# Mutating a nanobody against a DegV family protein

The target is a DegV family protein from a Clostridiaceae bacterium.

Target sequence: MTRGTMDVIRKLSDKMPDNTKEAVINYIENTDTAIGVYNALKTKAPYLPIKLRKSGPVLAIHVGLGFVSVSYITE

Starting nanobody, numbered sequentially along the chain: EVQLQASGGGLVQAGGSLRLSCAASRSYARFKYNGWYRQAPGKQRELVASIDYRGILNYPDSVKGRFAISRDNAENTVYLQMNSLKPEDTAVYYCNTISSTGKEFWGQGTQVTVSS

Backbone model:
């Protein structure tokens, strides 16, 4: 895993609010980074429900195929 | 829907080995992730092994070199080989997967007890 990928995984997983009830990991083609984020979140919060959600090609035009983000659900 | 069945737990002496199995109702070839977790009494559940769709493995330091995850797509089964078992490995072991649609599925636990 590259250093840049590890930095993205750390950045996304460190943003988790304390009162998080669920997380959705959004990606387009970058499944590797999405799984890396999943592992990092499960390490921090083993009971947190997590879904991986693949986004459609329209978003890819705007943000690029390497896009990964996390939506944290607090209530 | 994916159904997971974890099995292979039992009582073993320290230094011994066990192999856990996690059989799925569907082929693992299409899954993004398979993991094994454990929970000892009074402790939080923790990851002990995972394998992703590319075959990339992940282990915490506490089991690295002693535990090995593998999968058999023909049998729709993911395994956890546990060697050099210690009393602190005593826990209920759970398997999970992330399906092709991105949803998590969990099996019921199987008890592993390591006597001194």
């Amino acid at each position: 895993m590259t250093r840049g990928t590890m930095d993205v995984i750390r950045k996304l997983s460190d943003k988790m609010p304390d009162n998080t009830k669920e997380a959705v990991i959004n990606y387009i083609e970058n499944t590797d980074t999405a799984i890396g984020v999943y592992n990092a979140l499960k390490t921090k919060a083993p009971y947190l429900p997590i879904k991986l959600r693949k986004s459609g090609p329209v978003l890819a035009i705007h943000v690029g195929l390497g896009f990964v983000s996390v939506s944290y659900i607090t209530e | 829907e994916v159904q997971l069945q974890a099995s292979g737990g039992g009582l073993v002496q320290a230094g011994g080995s066990l192999r856990l199995s996690c059989a799925a109702s569907r082929s693992y070839a299409r899954f993004k992730y398979n993991g094994w977790y454990r929970q000892a009494p009074g402790k939080q559940r923790e990851l002990v092994a995972s394998i992703d769709y590319r075959g990339i493995l992940n282990y915490p330091d506490s089991v690295k070199g002693r535990f090995a995850i593998s999968r058999d797509n023909a049998e729709n089964t993911v395994y956890l080989q546990m060697n050099s078992l210690k009393p602190e490995d005593t826990a209920v072991y759970y398997c999970n997967t992330i399906s092709s649609t991105g949803k998590e599925f969990w099996g019921q636990g199987t008890q592993v007890t390591v006597s001194s």

All structures and binding outcomes here are computed; none has been measured.

(1) Problem: Could you tell me whether Y33N with D52W tends to improve or spoil predicted binding? Solution: It tends to improve it greatly. In CDR1, Y33 lies against target I35 and Y38; N33 keeps the I35 contact and hydrogen-bonds to target N39. In CDR2, D52 meets target I35, while the larger W52 also reaches target M1, I9 and G36. Binder K32 gains contact with I35, though binder Q39 loses its hydrogen bond to target Y47. The new hydrogen bond may help, as may removing a charge beside hydrophobic I35. This variant becomes the reference, the best design so far, on which the next round builds.

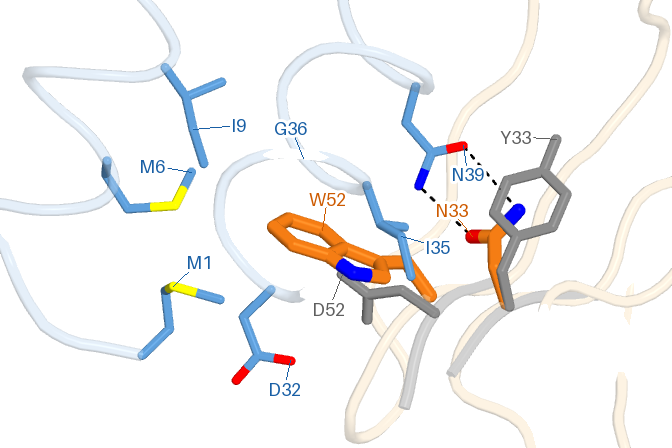
D52W and Y33N near target I35 and N39, with old side chains gray, new ones orange and target residues blue. These views use one predicted model apiece and draw its polar contacts as dashes; some don't hold up in repeat predictions, and the text doesn't count them.

(2) Problem: Predict the outcome of S100Q on complex formation. Solution: It is predicted to be strongly disfavoured, so the reference stays. Both residues at this CDR3 position make a backbone hydrogen bond to target T31, so the contacts do not explain the loss.

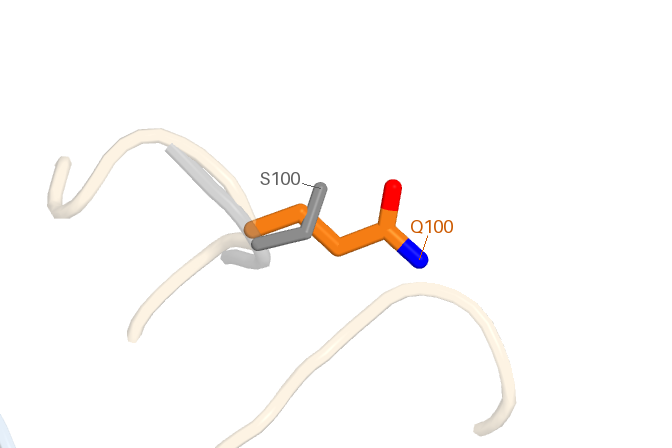
S100Q, with no target residue near enough to draw.

(3) Problem: What is the predicted effect of S99L with T101E on binding? Solution: Negative. In CDR3, S99 grazes target T31 and I35, and L99 only T31. Binder position 101 keeps its backbone hydrogen bond to target Y27. These small differences offer no clear cause, and both mutations are dropped.

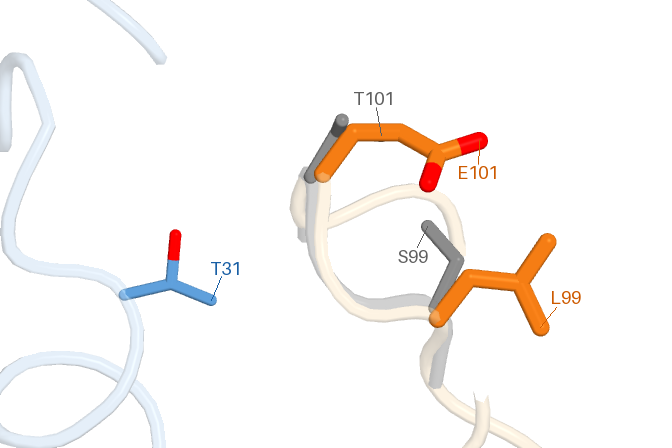
S99L and T101E with target T31.

(4) Problem: In modelled binding, is N58I with G102N an improvement or a regression over the reference? Solution: A large regression, and neither is kept. N58 in CDR2 skims target N39 and T43, while G102 in CDR3 skims target Y27, T31 and L52. The variant cannot be placed reliably on the target. The loop may need glycine's flexibility, but either mutation could be responsible.

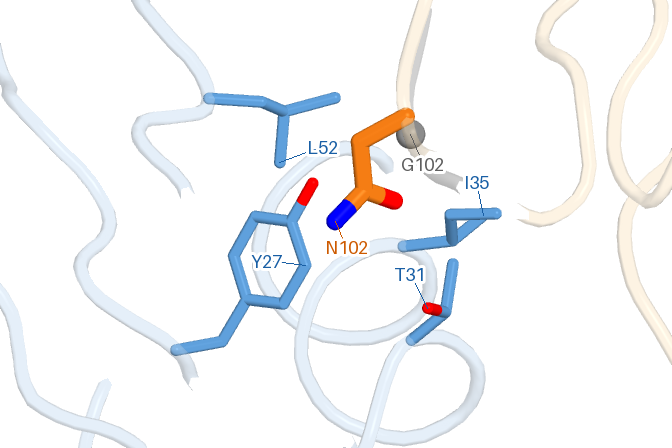
G102N with target Y27, T31, I35 and L52.

(5) Problem: Is the W52T variant expected to retain less affinity than the reference? Solution: No, it is predicted to hold more. Threonine gives up target M1, I9 and G36 but keeps I35, and neighbouring binder Y53 now also rests on I35. A compact side chain may leave that tyrosine room to settle; tryptophan's wider reach appears unnecessary. W52T is carried forward.

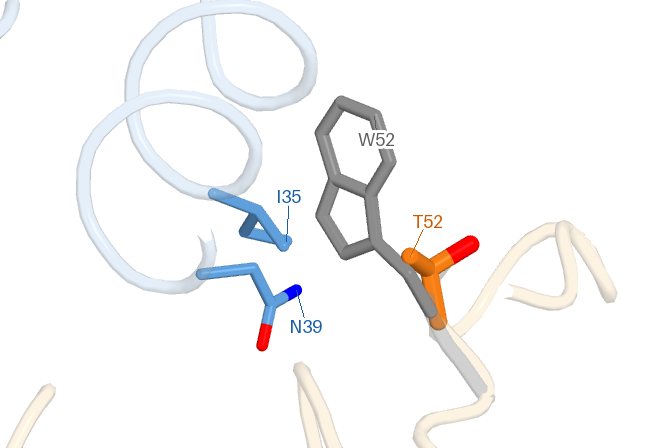
W52T with target I35 and N39.

(6) Problem: Would you say S50Q with I98Y tends to improve or spoil computed binding? Solution: It tends to spoil it badly. S50 in CDR2 only brushes target N39, whereas I98 in CDR3 nestles against target Y38 and L52. No dependable pose emerges for the variant. Both replacements are larger, so crowding is plausible at either site. The reference stands.

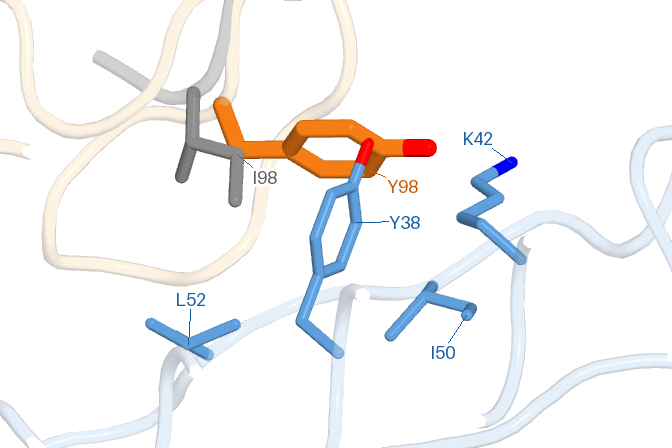
I98Y with target Y38, K42, I50 and L52.

(7) Problem: Predict how T52L with Y53F affects complex formation. Solution: It is predicted to be heavily disfavoured, and the pair is discarded. Binder T52 and Y53 both contact target I35, and Y53 also leans on target T31 and hydrogen-bonds to D32. Phenylalanine lacks tyrosine's hydrogen-bonding hydroxyl, and leucine adds bulk. Either could matter, but the variant's placement is too uncertain to tell.

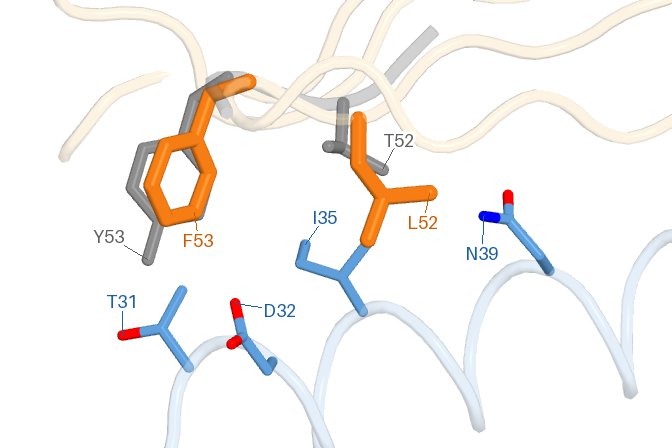
T52L and Y53F with target T31, D32 and I35.

(8) Problem: What does T52I with Y53F do to predicted binding, in brief? Solution: The effect is strongly negative, so the reference is unchanged. Isoleucine branches at the same carbon as threonine, yet again no trustworthy pose results. Suspicion falls on the shared Y53F and its missing hydroxyl beside target D32, although both rounds also enlarge binder residue 52.

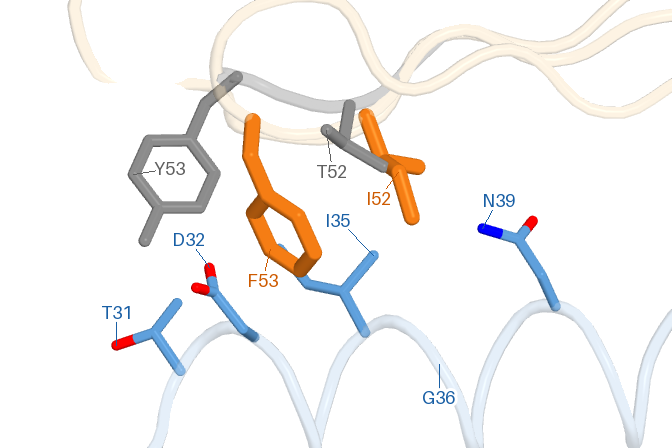
T52I and Y53F with target T31, D32 and I35.

(9) Problem: Is N33Q with N96G an improvement or a regression in predicted binding? Solution: A severe regression, and both are dropped. Binder N33 touches target I35 and Y38 and hydrogen-bonds to N39; N96 in CDR3 hydrogen-bonds to target Y38. The variant has no reliable pose. Lengthening one amide side chain and deleting the other may disrupt these bonds to the target helix.

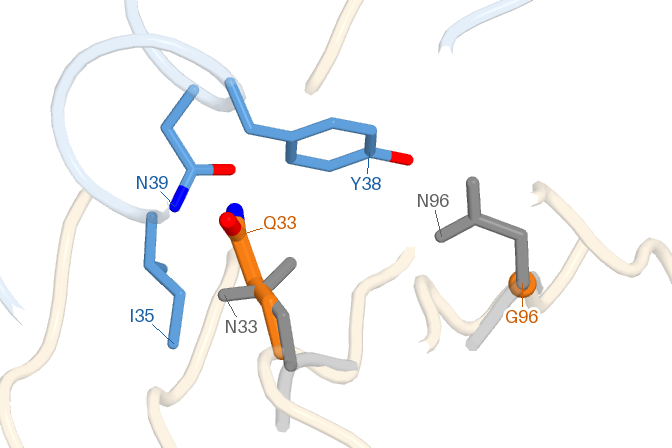
N33Q and N96G with target I35, Y38 and N39.

(10) Problem: Does the variant with K32I and Y53N retain less predicted affinity than the reference? Solution: No, about the same, and the reference stays. I32 in CDR1 contacts target I35 as lysine does. Binder N53 merely grazes target T31, giving up I35 and the D32 hydrogen bond. Binder N33 loses target Y38 and N39, and binder Y37 loses target K42. Framework Q44 and L47 gain contacts with target P46 and N39 respectively, which may compensate.

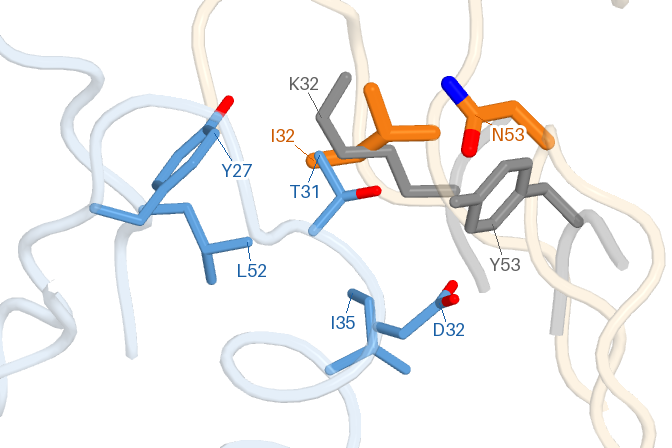
K32I and Y53N with target T31, D32 and I35.

(11) Problem: Could you say whether Y53N alone tends to improve or spoil modelled binding? Solution: It tends to spoil it, and is not kept. The short asparagine only brushes target I35, losing the ring's packing against T31 and I35 and the hydrogen bond to D32. Comparison with round 10 suggests that K32I offsets this cost.

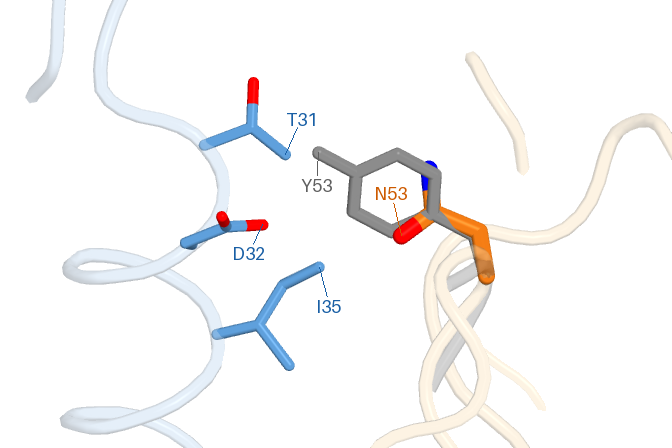
Y53N with target T31, D32 and I35.

(12) Problem: Predict the outcome of K32I with N33F on complex formation. Solution: It is predicted to be essentially unaffected. Binder residue 32 moves from target I35 to T31. Binder F33 covers target I35, Y38 and N39 without the hydrogen bond, so ring packing may substitute for it. In the framework, Y37 loses target K42 and P46, Q44 gains P46, and R45 trades packing against P46 for a hydrogen bond to its backbone. The reference remains.

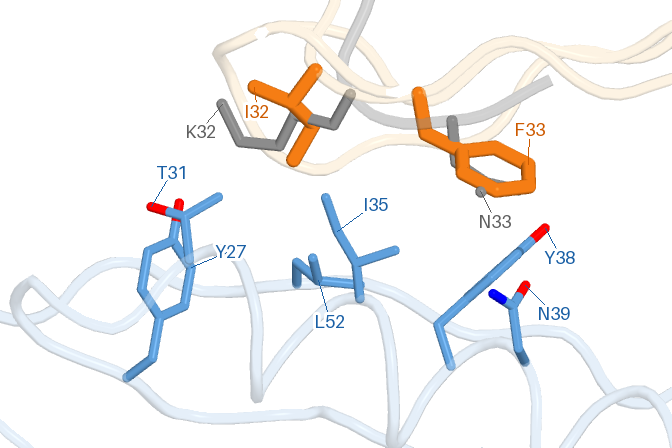
K32I and N33F with target T31, I35, Y38 and N39.

(13) Problem: What is the computed effect of S50T with I98L on binding? Solution: Positive. With its added methyl group, binder T50 sits against target N39, which serine scarcely reaches. Binder L98 keeps isoleucine's partners, target Y38 and L52, with different branching. A closer fit at either site could explain the gain. Both mutations enter the reference.

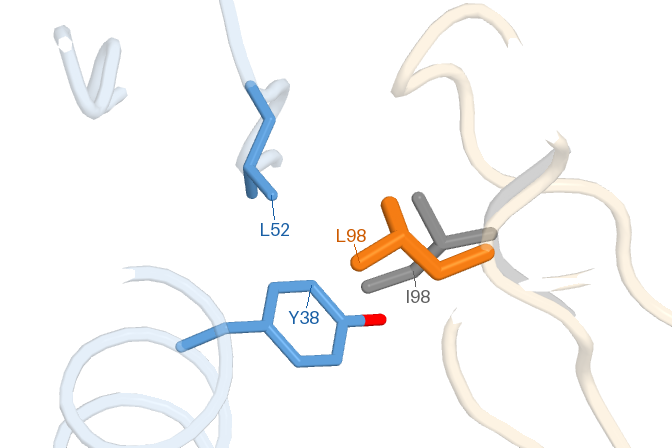
I98L with target Y38 and L52.

(14) Problem: For predicted binding, is F31M with Y53N an improvement or a regression? Solution: Neither; it performs on par, and is not adopted. Neither residue at CDR1 position 31 contacts the target consistently, and binder N53 replaces tyrosine's packing and hydrogen bond with glancing contacts to target D32 and I35. The contacts do not explain why the cost seen in round 11 disappears.

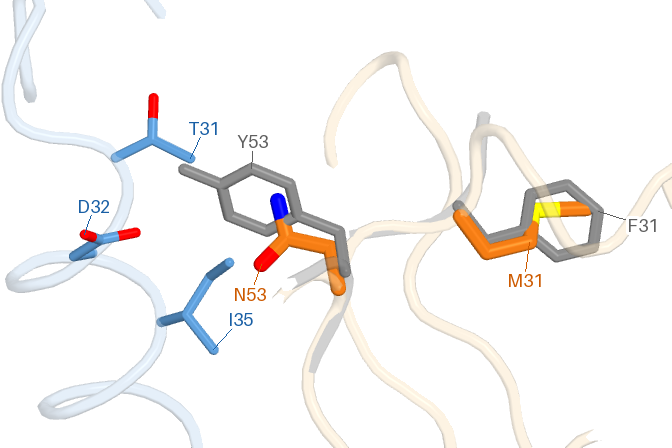
F31M and Y53N with target T31, D32 and I35.

(15) Problem: Does the variant with K32L and T52V retain less modelled affinity than the reference? Solution: No, roughly the same. Binder K32 touches target T31, I35 and L52, while leucine keeps only I35. Binder V52, similar in shape to threonine, preserves its contact with I35, suggesting that the hydroxyl is dispensable here. The reference holds.

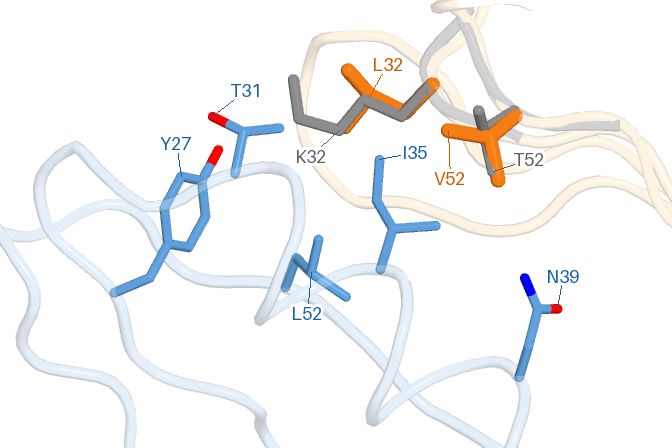
K32L and T52V with target T31, I35 and L52.

(16) Problem: Please tell me whether Y53T with L98M tends to improve or spoil predicted binding. Solution: It tends to spoil it greatly. Binder T53 makes only a backbone hydrogen bond to target D32, while binder M98 adds target I35 to Y38 and L52. The nanobody shifts: its T50 and T52 hydrogen-bond to target N39 and D32 respectively, and its Q44 meets target Y47. However, binder Y37 leaves target K42 and P46, and binder Q39 loses its bond to Y47. The new contacts apparently cannot repay the losses, and both mutations are dropped.

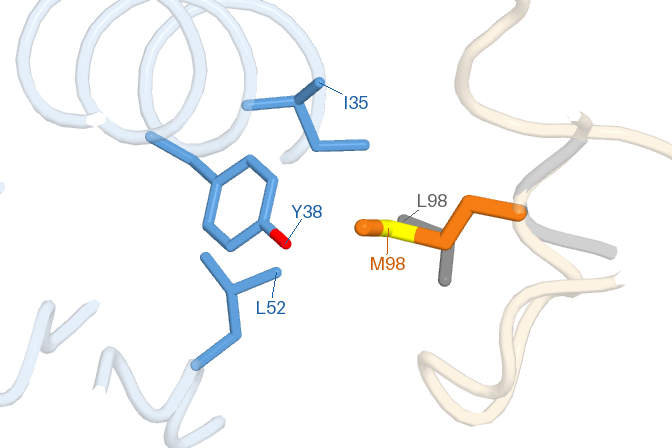
L98M with target I35, Y38 and L52.

(17) Problem: Predict what T52R with L98F does to complex formation. Solution: It is predicted to be sharply disfavoured, and neither is kept. No convincing pose is found. Arginine would bring a long, charged side chain beside hydrophobic target I35, and phenylalanine a rigid ring where leucine meets target Y38 and L52. Either might fit poorly.

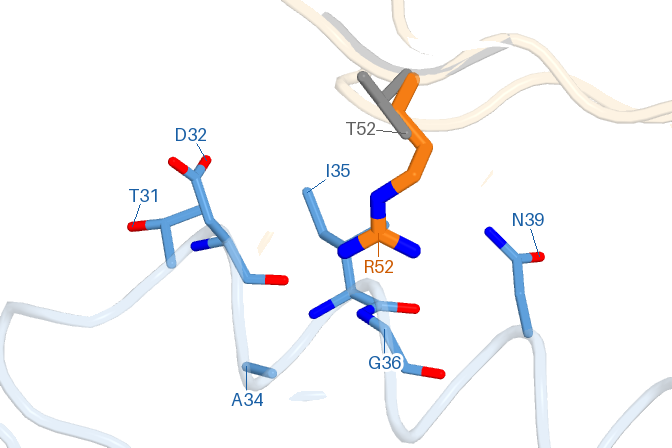
T52R with target D32, I35 and N39.

(18) Problem: Briefly, what is the effect of L98Y on expected binding? Solution: Strongly negative, so the reference stays. This mutation alone leaves the nanobody without a reliable placement. Tyrosine is probably too bulky or polar for leucine's place against target Y38 and L52, which may also account for round 6.

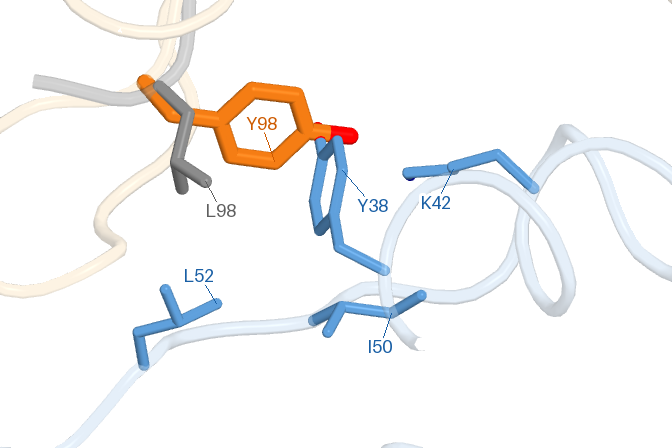
L98Y with target Y38, K42, I50 and L52.

The best design overall is the reference from round 13, carrying Y33N, S50T, D52T and I98L. It is predicted to bind far better than the start, with a confidently modelled interface.

Final sequence: EVQLQASGGGLVQAGGSLRLSCAASRSYARFKNNGWYRQAPGKQRELVATITYRGILNYPDSVKGRFAISRDNAENTVYLQMNSLKPEDTAVYYCNTLSSTGKEFWGQGTQVTVSS

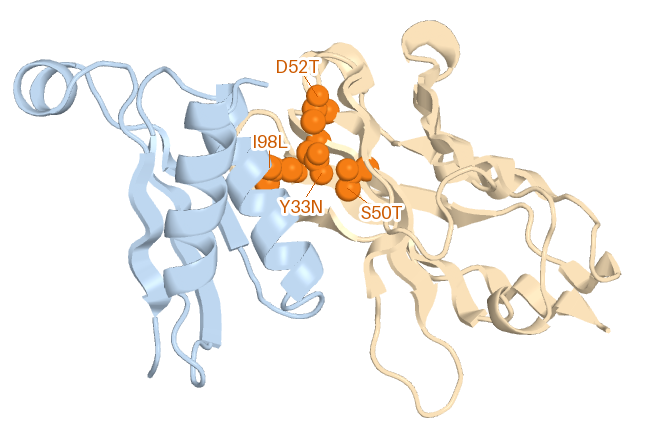
The final complex, with the target pale blue, the binder pale orange and side chains that differ from the start as orange spheres.

The predictions favour a binder that covers the target's helical face from T31 to K42. Around target I35 and N39, they favour compact side chains: threonine at binder positions 50 and 52, and asparagine at 33. Valine at 52 and phenylalanine at 33 are tolerated in the pairs tried. Binder position 53 is best supported as tyrosine, which packs against target T31 and I35 and hydrogen-bonds to D32, while binder R54 forms a salt bridge with D32. Binder position 98 suits a branched aliphatic residue against target Y38 and L52.

Inherited residues complete the modelled interface. Binder K32 lies against target T31, I35 and L52. Binder N96 and E104 hydrogen-bond to target Y38, E104 pairs with target K42, and binder G102 bonds backbone to backbone with target L52. Framework Y37, Q39, R45 and L47 together engage target K42, P46 and Y47.

The predictions argue against tyrosine at binder position 98, glutamine at 100 and Y53N on its own, and prefer threonine to tryptophan at 52. Y53F, leucine, isoleucine or arginine at 52, and replacement of N96 or G102 also merit caution, though their poor outcomes come only from paired mutations.